User: The target is a polyketide cyclase from Agrococcus, possibly a single domain of it. The site lies mostly on beta strands, with some loop and helix at its edges.

Target sequence: MATDLRFRSVWRIPAERDAVRAVLGDVDGYAEWWPSILDAALANHDSGARGGHLVVRWPRAGALRLRLAPMSSADDVLAARVSGDLLGWCSWHLSTDAAGGTCVVLQQHVLLRRGALRALARIAPRRLRTDHAAVMRAGEAGLVAHIAR

Starting minibinder: MSEEIRERVKKKIKEAEEIGPEEYLELVEKAVEEGKLSEEEEEEAYDAFTKAMMAADVFEQIETGEITGSEPNLKIFLEILNNLEEYIKKLKS

The predicted pose of the binder on its target:
Amino acid sequence: MATDLRFRSVWRIPAERDAVRAVLGDVDGYAEWWPSILDAALANHDSGARGGHLVVRWPRAGALRLRLAPMSSADDVLAARVSGDLLGWCSWHLSTDAAGGTCVVLQQHVLLRRGALRALARIAPRRLRTDHAAVMRAGEAGLVAHIAR
Amino acid sequence: MSEEIRERVKKKIKEAEEIGPEEYLELVEKAVEEGKLSEEEEEEAYDAFTKAMMAADVFEQIETGEITGSEPNLKIFLEILNNLEEYIKKLKS
């Protein structure tokens, strides 16, 4: 029985790719524009052992506490490994659309480590996906509003 | 990149998929409870798994044409998958 989940979200941002990439790469700023993110920071360590963290408000499961390990990336890709309440990885793939805006494809593949989330996935898998979609829609809207300023 | 390396990566992905993520998580948790892994070693075991998940996902996306552009270094994928195999053996011993 699989406990892993895959998500794919598409954001369309009316801004140039480099501007969008700069905002998405600034994890410290995520809580400023992404309503579901309660706290975010990318830690600087002289040893380099720890990455960043996110605290994400999940509608029916309280706060998810995650650690991020940013990975090497290309001009059109940002990626991070995720640990904590989830275990896996995520990426942003950026491309320029015909109107000069940016299409951002978010991909996530995660294991649910917290038992309450695993139980929810077994009992109400559609609600889990609806909650995730709500977090993603709020992120898209928040980013659009943030970049317009 | 040779077809031989590509086939080796495919084989290792299939072998890694034989252990499910739930089973792997349980093995790691048990090893920690038994004192066989430190906190650092626990994180390394999780890291090995997430790297393998990512490598398998990216390989599949390239194979299906879902993403294009840069050619992956298949030897790196093989190293990641071999490392996970070593952790699975250690955790099951």

What kind of evidence do we have?

Reply: All structures and binding effects here come from computation, not measurement.

User: What do E42R and Y46M do in the binder's helix 3?

Reply: E42 grazes target R113, while Y46 rests against target L87 and R113. The variant scores far below the starting design and has no reliable placement. Added positive charge near R113 or the lost ring could be responsible.

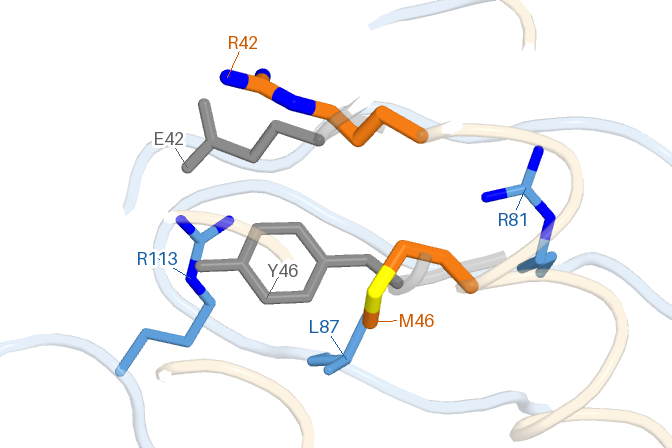
Y46M and E42R near target R81, L87 and R113, with old side chains gray, new ones orange and target residues blue. Throughout, dashed lines are the polar contacts of just the one model drawn; a bond that most other predictions lack is treated as absent in the text.

User: And D57L with E66F?

Reply: D57, in helix 3, makes a salt bridge to target R6 and hydrogen bonds to target W89 and H109. Loop residue E66 has no lasting contact. Predicted affinity is much lower, and the binding mode becomes uncertain. Leucine cannot make those polar bonds, which is the likelier cause.

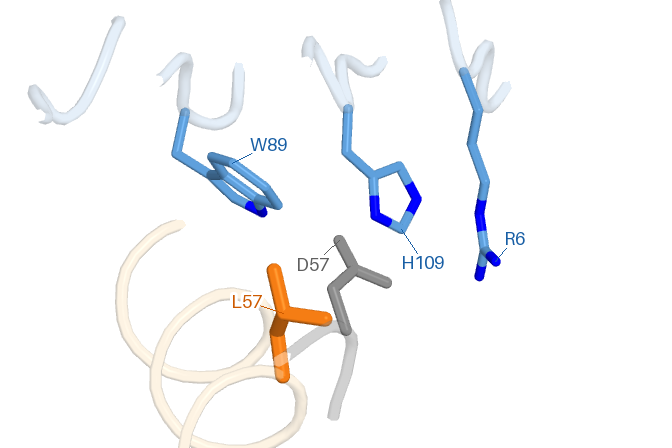
D57L with target R6, W89 and H109.

User: What about L25E and K51R?

Reply: L25, in helix 2, touches target L111. K51, in helix 3, lies against the similarly charged target R81. The pair is computed to be strongly unfavorable, with no dependable pose. Glutamate may suit a hydrophobic neighbor poorly, and arginine retains the charge conflict.

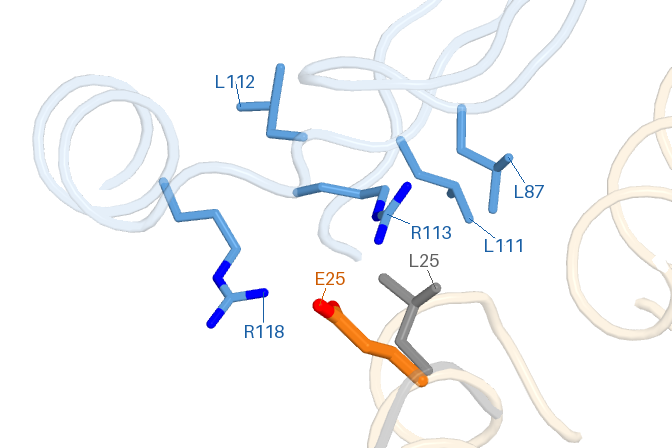
L25E, laid onto the earlier design's pose, near target L87, L111 and R113.

User: How do Y46K and M54Y fare?

Reply: Y46 meets target L87 and R113, and M54, further along helix 3, meets target M71 and W89. This variant is far inferior by the score. Its placement is too uncertain for contacts to explain why.

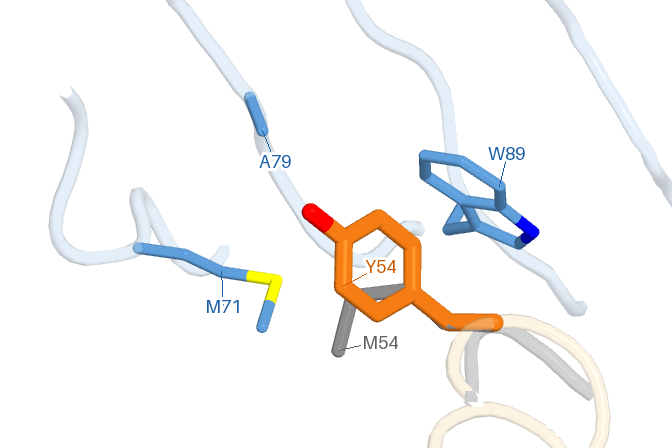
M54Y, laid onto the earlier design's pose, with target M71, A79 and W89.

User: What happens with F49L and T50V?

Reply: Both sit in helix 3, F49 against target L111 and T50 against target L87 and G88. The variant scores above the start and becomes the baseline. L49 only brushes L87 and L111, while V50 keeps threonine's contacts and adds target R81. Binder E22 gains a hydrogen bond to target T3. Exchanging a hydroxyl for a methyl plausibly suits this nonpolar patch, though either replacement could supply the gain.

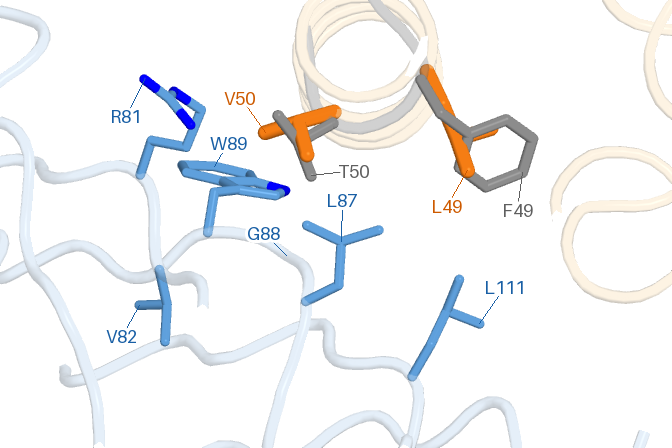
T50V and F49L with target R81, L87, G88 and L111.

User: On that baseline, what about L25F with D57L?

Reply: L25 contacts target L111, and D57 bonds to target R6, W89 and H109. The combination is predicted to be very harmful and leaves no trustworthy pose. Both variants containing D57L fall sharply, suggesting the aspartate matters, although neither isolates it.

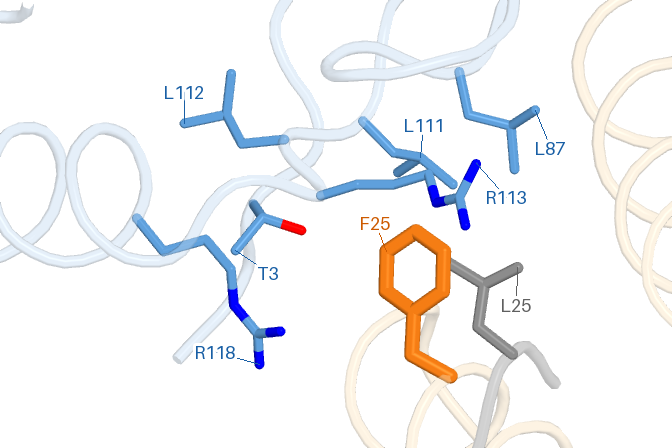
L25F near target L87, L111 and R113.

User: And L25W with M54L?

Reply: L25 lies beside target L111, and M54 beside target M71 and W89. Predicted affinity is far lower, again without a clear binding mode. Tryptophan may crowd the interface, or branched leucine may fit methionine's spot poorly.

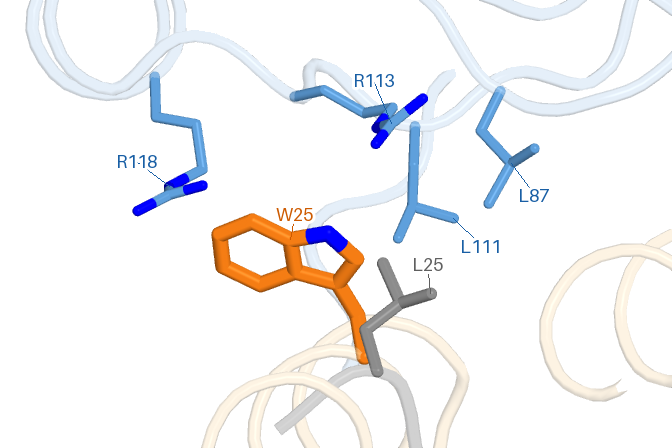
L25W near target L87, L111 and R113.

User: What do Y46K and M54Y do with L49 and V50 present?

Reply: Here Y46 touches target L87, and M54 still touches target M71 and W89. The pair is computed to be favorable and joins the baseline. K46 and Y54 keep those partners. Binder E22 and E29 gain salt bridges to target R113, which L25 now touches too, while binder V58 loses contact with W89. Removing the ring at 46 may let helix 2 approach R113. Since the same pair scores poorly in the starting design, its effect appears to depend on positions 49 and 50.

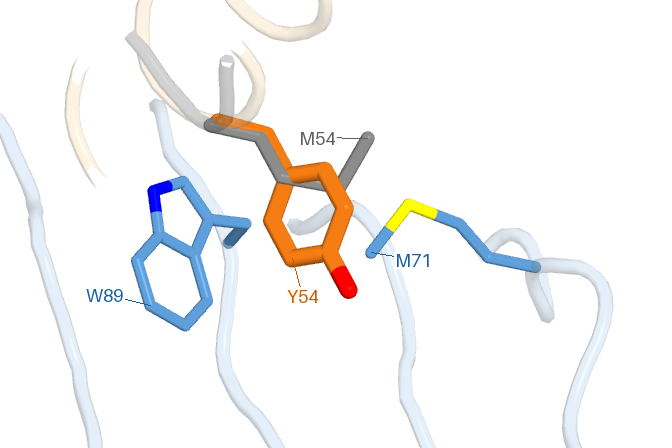
M54Y with target M71 and W89.

User: How about K51T and E66H?

Reply: K51 presses against target R81 despite their like charges, and E66 skims target Q107. The variant scores level with the baseline, which stays. T51 hardly reaches R81, and H66 finds no regular partner. Binder Y54 adds target A79, but binder E43 loses a salt bridge to target R67. Relief of repulsion may be offset by lost contact, or both may matter little.

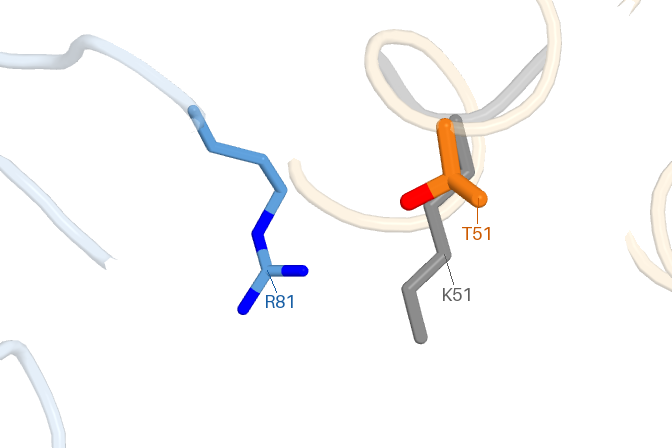
K51T beside target R81.

User: What comes of E29D and M53Q?

Reply: E29, in helix 2, pairs with target R113, and M53, in helix 3, leans on target H109. The result is much inferior by the score. D29 keeps its salt bridge, but E22 loses its own to R113, and Q53 only grazes target W89, H109 and L111. The loss of methionine's packing is a plausible cause, though the shorter acid may contribute.

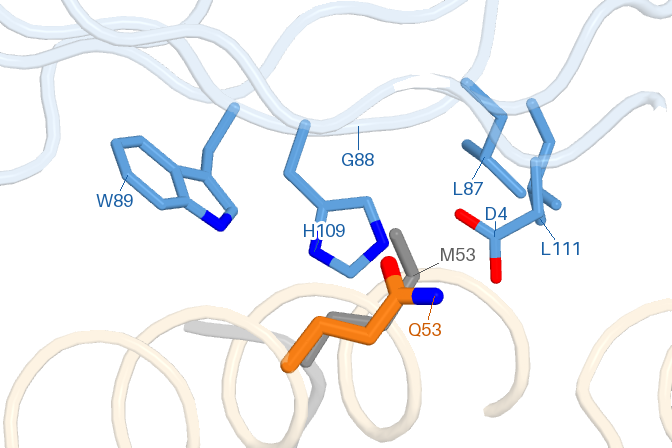
M53Q with target W89, H109 and L111.

User: And M53K with E66D?

Reply: M53 rests on target H109, and E66 lightly touches target Q107. This variant scores far below the baseline. Yet K53 keeps touching H109, hydrogen bonds to it and forms a salt bridge to target D4, while D66 has no stable contact. The new bonds may not repay the cost of partly burying a charge.

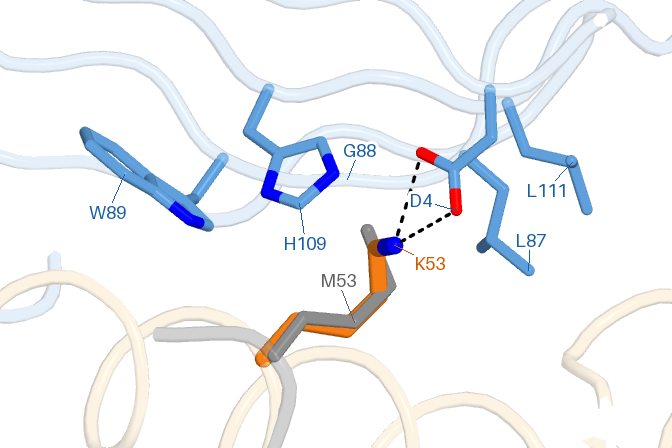
M53K with target D4, H109 and L111.

User: What about E22L and D47E?

Reply: E22, in helix 2, hydrogen bonds to target T3 and forms salt bridges to target R113 and R118. D47, in helix 3, pairs with target R81. The replacements are predicted to be harmless but no help, so neither is kept. L22 lies against target M1, T3 and L111, and E47 preserves the R81 bridge. Binder E66 gains a bridge to target R8 as E43 loses its bridge to R67. Hydrophobic contact may compensate for the polar bonds lost at 22.

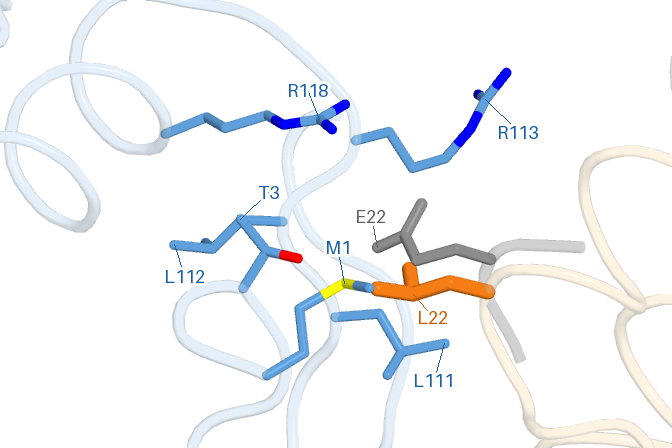
E22L near target M1, T3, L111, R113 and R118.

User: How do V50I and Y54L compare?

Reply: V50 sits against target R81, L87 and G88, and Y54 against target M71 and W89. Predicted affinity is much lower. Both new residues keep the same partners, and binder K51 leaves R81, so the contacts explain little. Shape may matter, as both variants that introduce leucine at 54 score poorly.

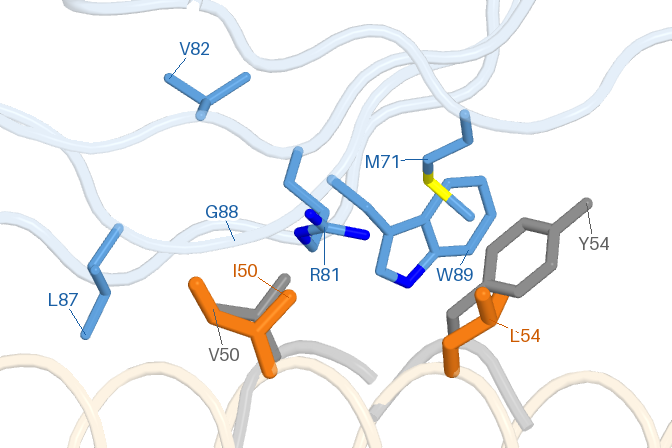
V50I and Y54L with target M71, R81, L87, G88 and W89.

User: What do P21N and L25V do?

Reply: In helix 2, P21 touches target L111, and L25 now touches target L87 and R113. The variant is superior by the score and becomes the baseline. N21 retains L111 and adds a hydrogen bond to target D4, which proline cannot donate. V25 only brushes L87, L111 and R113, and Y54 gains target A79. The new bond, reduced bulk at 25, or both could account for the improvement.

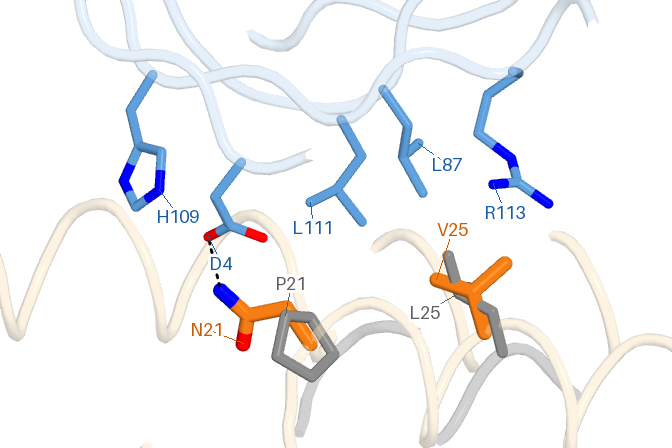
L25V and P21N with target D4, L87, L111 and R113.

User: And L49K with M53L?

Reply: L49 just reaches target L111, and M53 lies on target H109. The pair is computed to be highly unfavorable. K49 makes no consistent contact, while L53 still meets H109. Lysine may disturb a hydrophobic spot, or leucine may lack methionine's flexible fit.

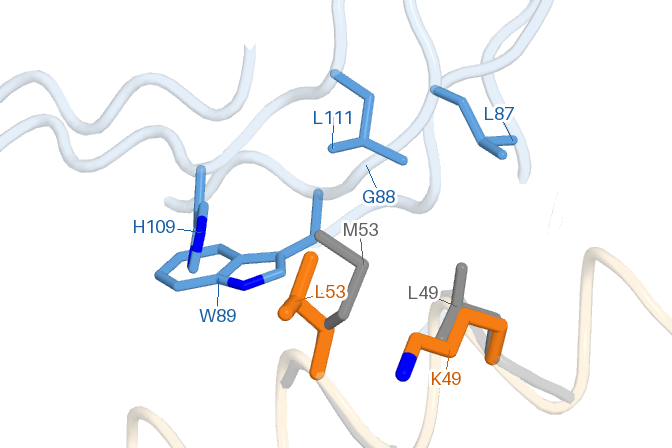
M53L and L49K near target L87, H109 and L111.

User: Which design is best overall?

Reply: The one carrying P21N, L25V, Y46K, F49L, T50V and M54Y. It scores far above the start, and its interface is predicted with confidence.

Final sequence: MSEEIRERVKKKIKEAEEIGNEEYVELVEKAVEEGKLSEEEEEEAKDALVKAMYAADVFEQIETGEITGSEPNLKIFLEILNNLEEYIKKLKS

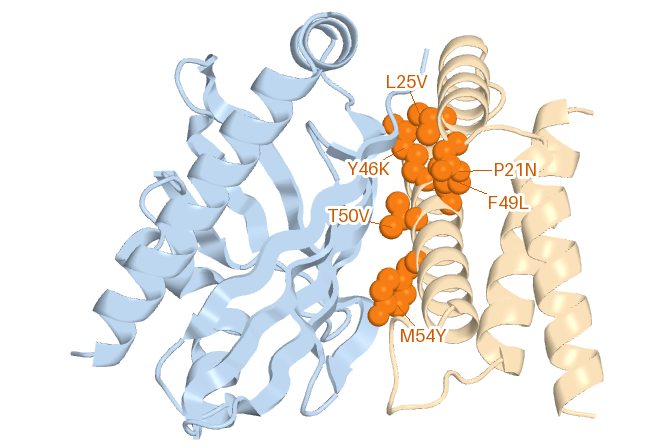
The whole final complex, with the target pale blue, the binder pale orange and side chains that differ from the start as orange spheres.

User: What does this target want from a binder?

Reply: The predictions favor hydrophobic packing along helix 3, flanked by polar bonds, though paired replacements leave individual effects uncertain. Binder V50 covers target L87 and G88, flexible M53 meets H109, and aromatic Y54 spans M71, S72, A79 and W89. Tyrosine there is favored together with K46, once L49 and V50 are present.

They also favor keeping binder D57 for target R6, W89 and H109, Q61 for Q107, and an acid at 47 for R81. In helix 2, the preferred combination is a hydrogen bond donor at 21 for target D4, a small hydrophobic residue at 25, and E29 facing R113. Positions 22 and 51 appear more tolerant.

The predictions argue against leucine at 54 or 57, aromatic or acidic residues at 25, and lysine at 49. They also discourage exchanging M53 for glutamine, lysine or leucine, even where new bonds appear.